The starting design was a 64-residue minibinder modelled against the transcriptional regulatory protein ZraR from Candidatus Brocadiales. All structures were computed, and every effect on binding was judged from a predicted interface rather than measured.

Target sequence: MNEKVLVIDDTEIIVSLFKRFLLRQGYDISTAYSYHGAMAKMGNIEFDLVLTDIDLGEDKSGIDILKEVKRTNPACPVILCTGNPDILTMSEARRIGAYDCMYKPVNLETLSHRINSALGNKTVSDIL

Starting binder: EKLLEVARFPLDKSDEFLIVVARDENDSDGYRVFIYYVSGNGTDLVDSMEVPKKQAEKVLKMVQ

Here is the predicted structure of the unmutated complex.
Amino acid sequence: MNEKVLVIDDTEIIVSLFKRFLLRQGYDISTAYSYHGAMAKMGNIEFDLVLTDIDLGEDKSGIDILKEVKRTNPACPVILCTGNPDILTMSEARRIGAYDCMYKPVNLETLSHRINSALGNKTVSDIL
Amino acid sequence: EKLLEVARFPLDKSDEFLIVVARDENDSDGYRVFIYYVSGNGTDLVDSMEVPKKQAEKVLKMVQ
Repeated sequence: MNEKVLVIDDTEIIVSLFKRFLLRQGYDISTAYSYHGAMAKMGNIEFDLVLTDIDLGEDKSGIDILKEVKRTNPACPVILCTGNPDILTMSEARRIGAYDCMYKPVNLETLSHRINSALGNKTVSDIL
Repeated sequence: EKLLEVARFPLDKSDEFLIVVARDENDSDGYRVFIYYVSGNGTDLVDSMEVPKKQAEKVLKMVQ
């Protein structure tokens, strides 16, 4: 019944913060700290939404995660998070398939609204 | 001495998540980060962990 959300960030405490907050919102949360960890989770679970930081502290990035999600489960919305607006504009993020791109500092109420909106649009997308 | 930095994530009403970053002044690579949940019932430790300096810096960039 609860929507399944994958939270990806190489910073463990931030993952914990987002997980704790989103659990309070009623979501079923899985976590990953790297591209490889995210691939392993997506190989075992079909997620309703993916939230990923762009900078994962390695050669692979949240952009690479976005590409893989859109290749394997194009109906799954991906929300990107970045501290550097010069890397990716909102227009560019949407053009490469992201549902949304959030800029740091992250407001948790805004995050909740963005996730809820993305999950509503997924339902409409499934009809199409 | 420890340098303590605090970041707040407000929620509805007066509840909030509080992230505290602490380090040993003599250990340039060592940081401990704490997450607290603050409510009318008090302050609860939700999680804590040791993190590398680079991760602590990312935490500080994600908060106001």

The binder laid a four-stranded sheet across a target helix. Its Phe9, Leu11, Phe17, Ile19, Val33 and Ile35 covered a hydrophobic patch that included target Ile13, Leu17 and Phe21. From the binder's helix, Val59 and Met62 touched target Ile14, while Lys58 formed salt bridges with target Asp9, Asp10 and Asp53.

## Tyr37Pro + Met62Ser

Our calculations indicated that Tyr37Pro + Met62Ser disfavored complex formation. Binder Tyr37 had hydrogen-bonded to target Arg24, and Met62 had packed against target Ile14 and Phe18. The variant could not be placed reliably. Proline may have disrupted the third strand, or serine may have offered too little nonpolar surface. The starting design remained the parent sequence.

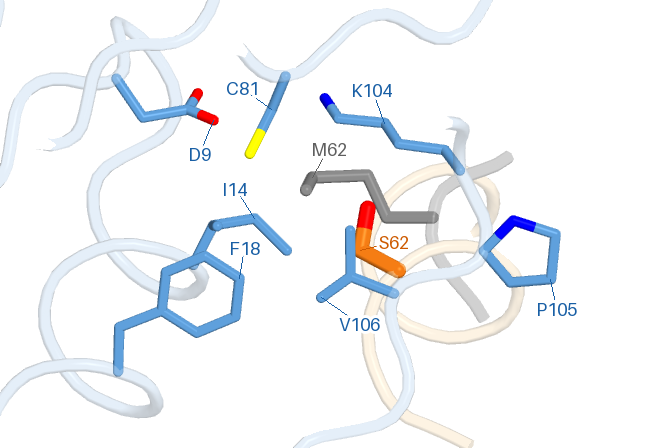
Met62Ser, with the old side chain gray, the new one orange, and target residues including Ile14 and Phe18 blue. Each close-up shows one of several predicted models, with close polar atoms joined by dashes; the discussion ignores those that don't recur across predictions.

## Thr43Pro

Thr43Pro was predicted to bind more strongly than the parent sequence, and was carried forward. Neither residue made lasting contact with the target, so the benefit was presumably indirect. Binder Phe9 gained contacts with target Phe21 and Glu109, and Val59 with target Ile13, although Lys58 lost its bridge to target Asp10.

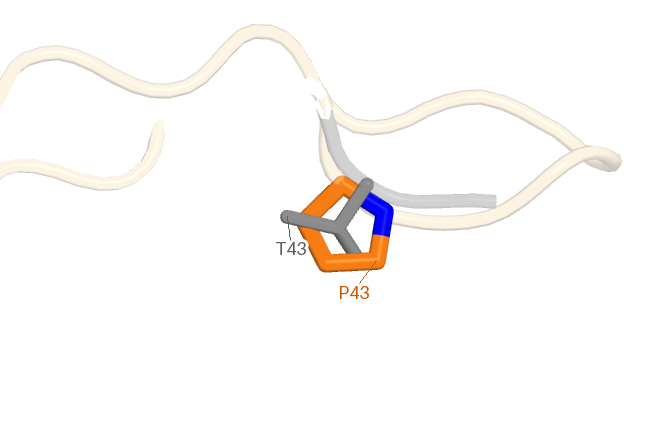
Thr43Pro, with the old binder overlaid on the new pose and no target residue near enough to draw.

## Gln55Lys

Gln55Lys made predicted binding stronger and was retained. The glutamine, in the binder's helix, had only rested against target Thr11. Lysine kept that contact and added both a salt bridge and a hydrogen bond to the backbone of target Asp10. A long, positive side chain appeared to suit this acidic loop.

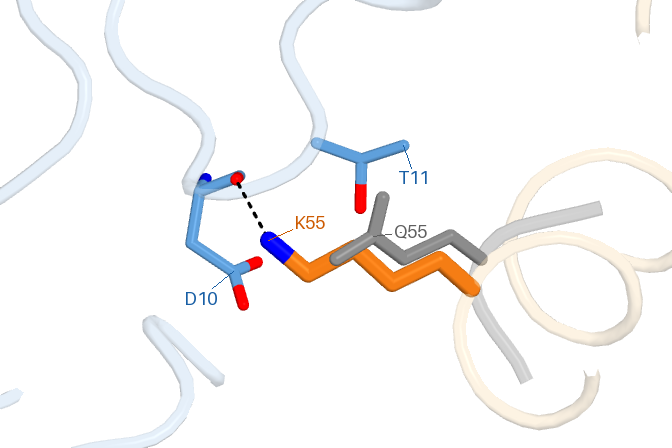
Gln55Lys beside target Asp10 and Thr11, with the old binder overlaid on the new pose.

## Val46Leu + Met49His

Computed affinity after Val46Leu + Met49His stood below that of the parent sequence, and the pair was dropped. Both fourth-strand positions kept their partners, target Arg20 for 46 and target Glu12 and Ile13 for 49. The cost may have arisen elsewhere, since binder Tyr37 lost its hydrogen bond to target Arg24, and Lys55 its bridge to target Asp10.

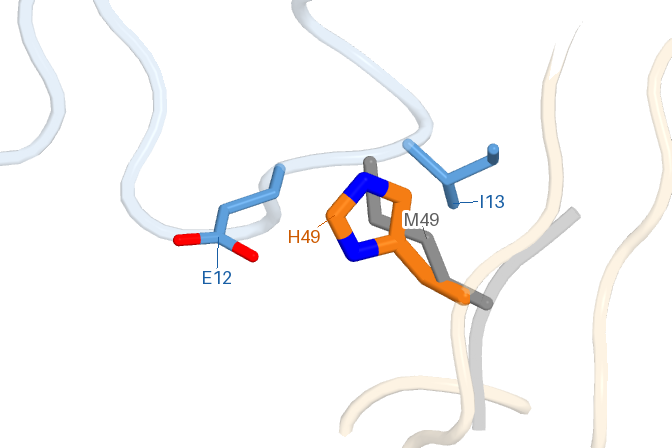
Met49His beside target Glu12 and Ile13.

## Gln64Glu

All told, the Gln64Glu variant was predicted to bind far more weakly, and was discarded. The binder's last residue only grazed target Pro105 in either form, which left the size of the loss unexplained. Other contacts did disappear, including those of binder Lys61 with target Gly83 and Met62 with target Cys81.

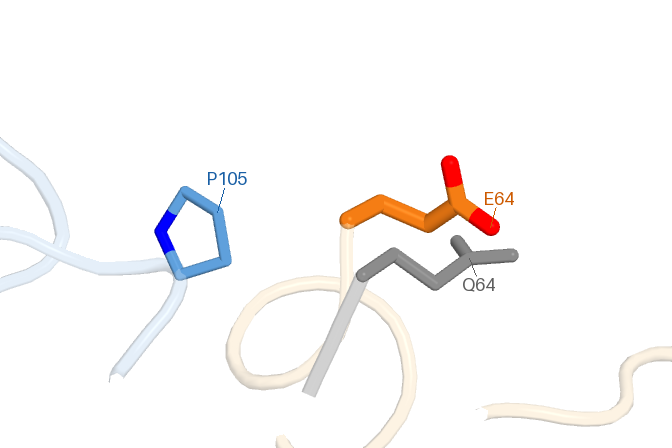
Gln64Glu beside target Pro105.

## Ile35Leu + Asp47Phe

Our calculations indicated that Ile35Leu + Asp47Phe strongly disfavored complex formation, so the parent sequence stood. Binder Ile35 had packed on target Ile13, Ser16 and Leu17, while Asp47 had hydrogen-bonded to target Ser16 and paired with target Arg20. No dependable pose emerged. Phenylalanine could supply neither polar interaction, making it the likelier cause, though it was not tested alone.

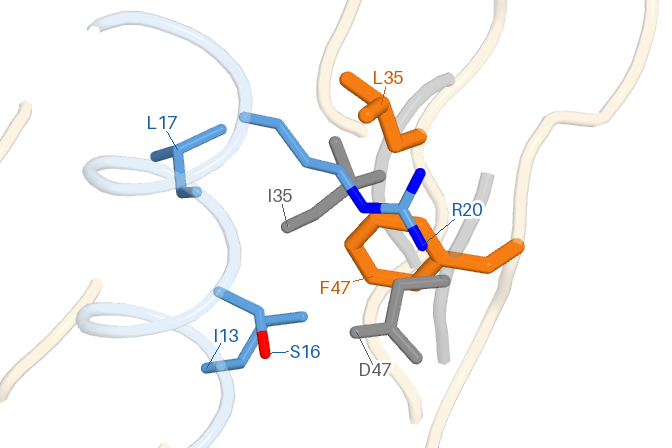
Ile35Leu + Asp47Phe near target Ile13, Ser16, Leu17 and Arg20.

## Met62Thr

Met62Thr was expected to bind more strongly than the parent sequence, and replaced it. Threonine gave up methionine's packing on target Phe18, Cys81 and Val106, but still touched target Ile14 and Lys104 and kept the backbone hydrogen bond with target Val106. It also gained a hydrogen bond to target Lys104, which may have outweighed the lost bulk.

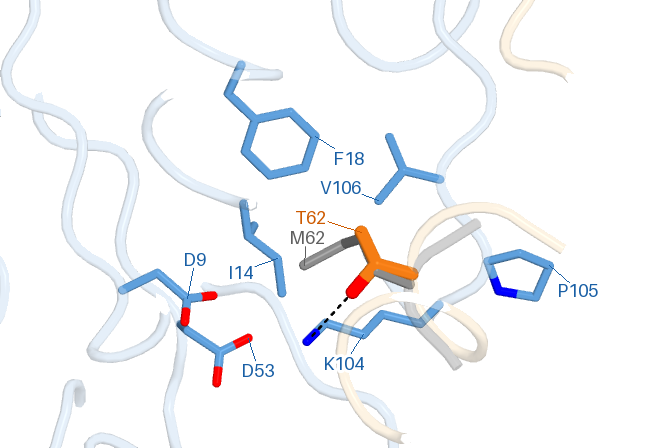
Met62Thr among target Ile14, Phe18, Lys104 and Val106.

## Lys61Ala

Lys61Ala made predicted binding essentially no different and was not kept. The lysine, in the binder's helix, had lain against target Gly83 and Lys104, whereas alanine only brushed target Lys104 and Pro105. The lysine's contacts apparently contributed little.

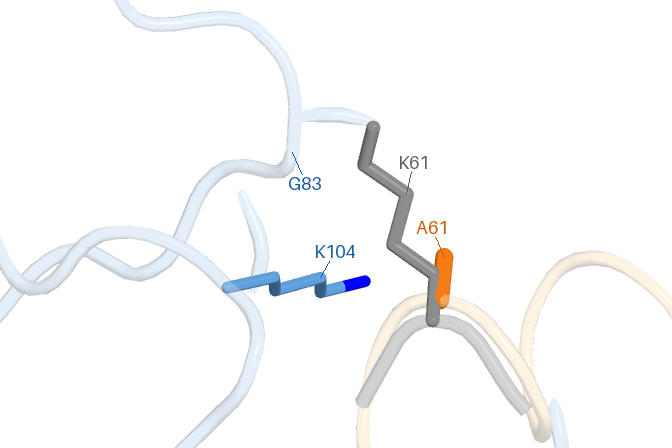
Lys61Ala near target Gly83 and Lys104.

## Phe17Ile + Thr62Tyr

Modelled affinity after Phe17Ile + Thr62Tyr fell far below that of the parent sequence, which was retained. Binder Phe17 had covered target Leu17, Arg20 and Phe21, and Thr62 had fitted against target Ile14 and Lys104. The variant found no reliable pose. Losing a broad aromatic face at 17, crowding position 62, or both could have been responsible.

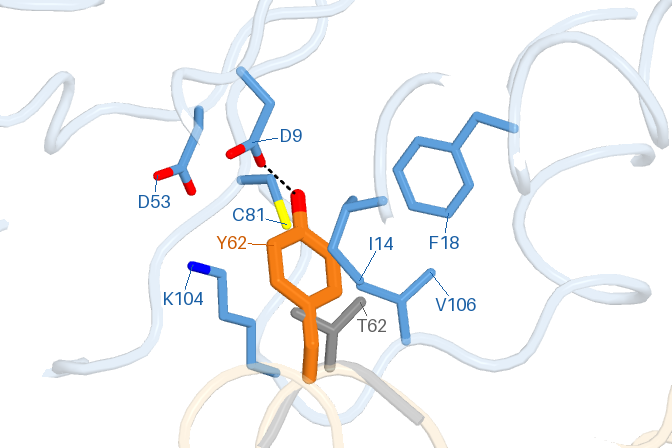
Thr62Tyr among target Ile14, Phe18, Lys104 and Val106.

## Ile35Leu + Met49His

On balance, the Ile35Leu + Met49His variant was predicted to bind more strongly, and became the parent sequence. Leu35 still met target Ile13, Ser16 and Leu17, and His49 target Glu12 and Ile13. Binder Lys55 gained a salt bridge to target Glu12, while two polar links to target Arg20 were lost. Each substitution had already appeared in a less favorable pair, so neither could be judged apart from its context.

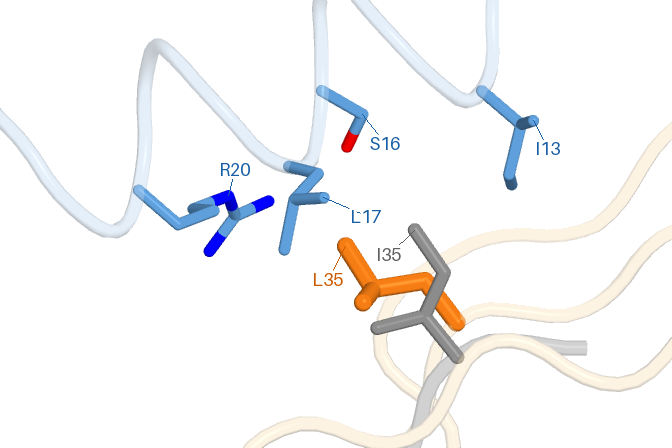
Ile35Leu near target Ile13, Ser16 and Leu17.

## Asp47Gln

Our calculations indicated that Asp47Gln was roughly neutral toward complex formation, and aspartate stayed. Glutamine preserved the hydrogen bond to target Ser16 and the packing on target Ile13. In this background, hydrogen bonding seemed to matter more than negative charge.

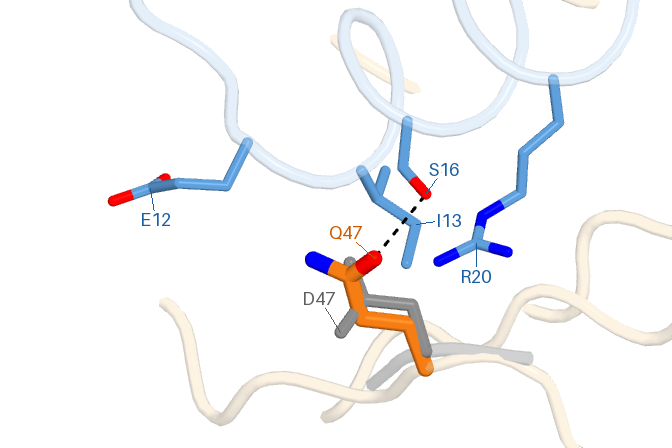
Asp47Gln near target Ile13, Ser16 and Arg20.

## Asp15Glu + Lys58Leu

Asp15Glu + Lys58Leu was computed to bind far more weakly than the parent sequence, and was set aside. In the second strand, the longer Glu15 gained a salt bridge to target Arg24. Leu58, however, made no sustained contact, forfeiting lysine's bridges to target Asp9, Asp10 and Asp53 and its hydrogen bond to the backbone of target Asp55. Leaving that acidic cluster without a countercharge probably dominated.

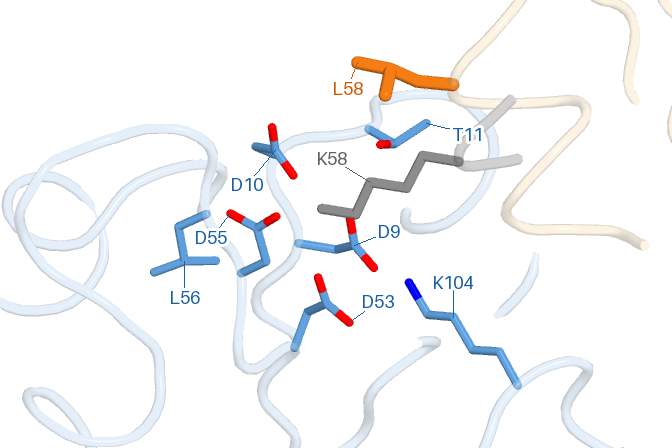
Lys58Leu at target Asp9, Asp10, Asp53 and Asp55.

## Leu11Glu

Leu11Glu made predicted binding much weaker and was not adopted. The first-strand leucine had packed against target Phe21 and Arg24. Glutamate engaged neither, despite the arginine's opposite charge, and binder Ile19 lost touch with target Ile13 and Leu17. This edge of the patch appeared to need nonpolar cover.

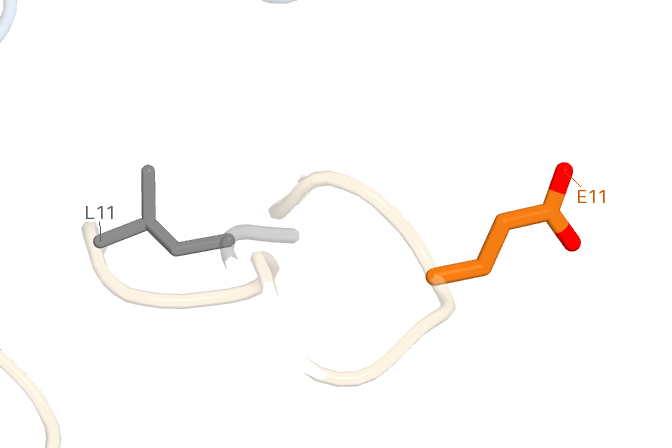
Leu11Glu, with the old binder overlaid on the new pose and no target residue within drawing range.

## Val46Leu + Val51Tyr

Predicted affinity after Val46Leu + Val51Tyr stood above that of the parent sequence, and both were carried forward. Leu46 packed on target Arg20, as valine had, and its backbone regained a hydrogen bond there. Val51 had made no steady contact, but tyrosine reached target Thr11 and Ile13 and hydrogen-bonded to target Glu12 and to the backbone of target Glu12 and Ile13. These new contacts plausibly helped, although the two substitutions were not separated.

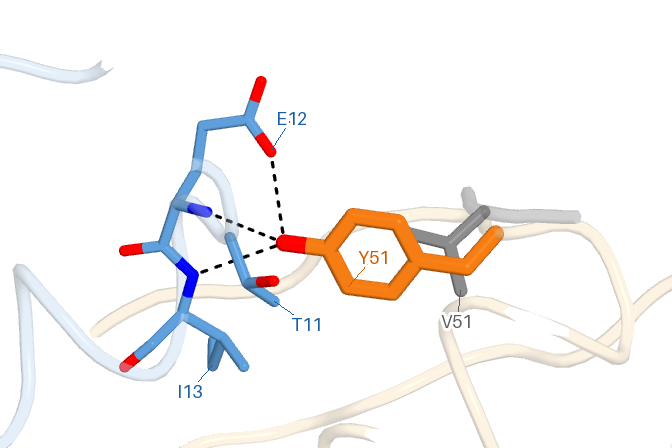
Val51Tyr beside target Thr11, Glu12 and Ile13.

## Phe34Asp

Overall, the Phe34Asp variant was expected to bind no differently, and the parent sequence was kept. Either residue, in the third strand, only skimmed target Ile13. Even this drastic chemical change was tolerated, probably because the side chain lay largely outside the interface.

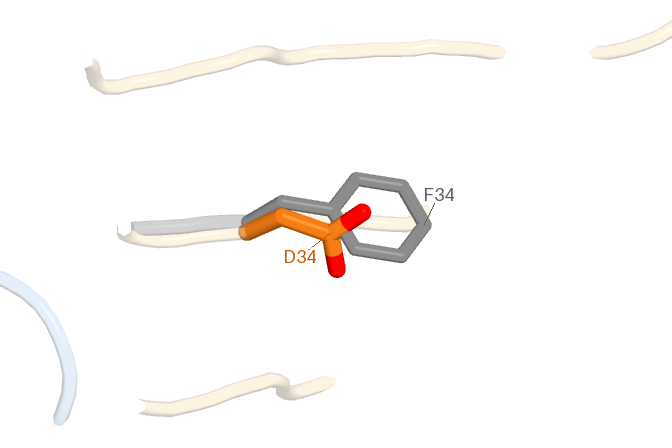
Phe34Asp, with no target residue close enough to draw.

## Ile19Phe

Our calculations indicated that Ile19Phe disfavored complex formation, and isoleucine was retained. By then, binder Ile19 lay only loosely against target Ile13 and Leu17, whereas phenylalanine packed on both. Contacts alone did not explain the decline, though the ring may have fitted awkwardly between sheet and helix.

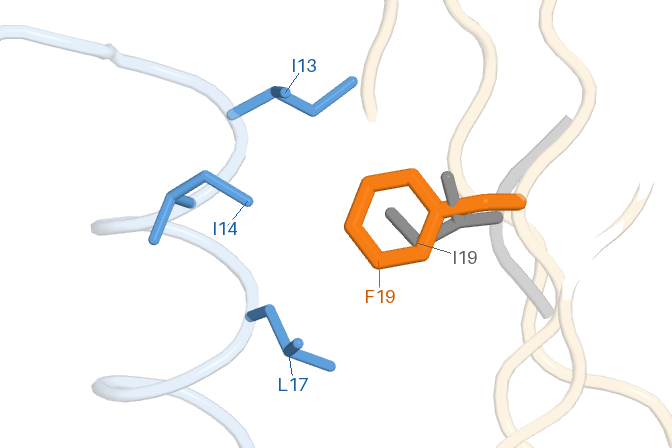
Ile19Phe near target Ile13, Ile14 and Leu17.

## Tyr51Lys

Tyr51Lys was predicted to bind more weakly than the parent sequence, and was dropped. Lysine traded the tyrosine's packing and hydrogen bonds for one salt bridge to target Glu12, and binder Lys55 lost contacts with target Asp10 and Thr11. This supported a real contribution from the ring and hydroxyl, which charge did not replace.

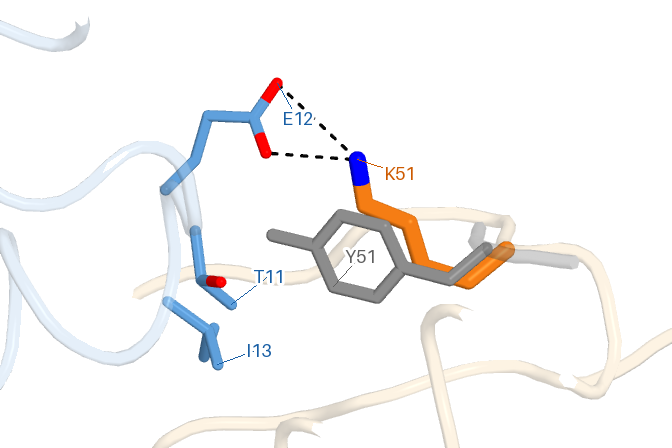
Tyr51Lys beside target Thr11, Glu12 and Ile13.

## The resulting design

The best design carried Ile35Leu + Thr43Pro + Val46Leu + Met49His + Val51Tyr + Gln55Lys + Met62Thr. Its interface was modelled with confidence, and its predicted binding was far stronger than at the start.

Final binder: EKLLEVARFPLDKSDEFLIVVARDENDSDGYRVFLYYVSGNGPDLLDSHEYPKKKAEKVLKTVQ

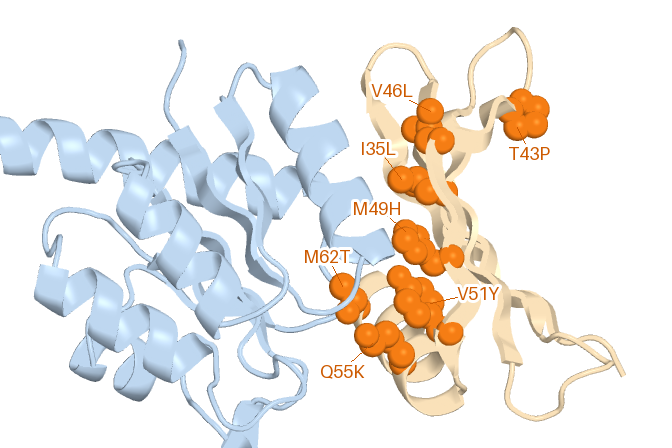
The final complex, with the target pale blue, the binder pale orange and the substituted side chains as orange spheres.

The predictions favored a nonpolar sheet face over target Ile13, Leu17 and Phe21, supplied by binder Phe9, Leu11, Phe17, Val33 and Leu35. They favored positive charge toward the target's aspartates, with Lys58 at the center of the cluster and Lys55 beside target Asp10. Around these regions they preferred side chains that both packed and hydrogen-bonded: Tyr51 against target Thr11 to Ile13, the compact Thr62 against target Ile14 and Lys104, and aspartate or glutamine at 47 for target Ser16. Binder positions 34 and 61 tolerated the substitutions tried.

The calculations argued against glutamate at binder positions 11 and 64, phenylalanine at 19 and lysine at 51. Less certainly, because each came in a pair, they also argued against losing Lys58 or Phe17, placing proline at 37 or phenylalanine at 47, and using serine or tyrosine at 62.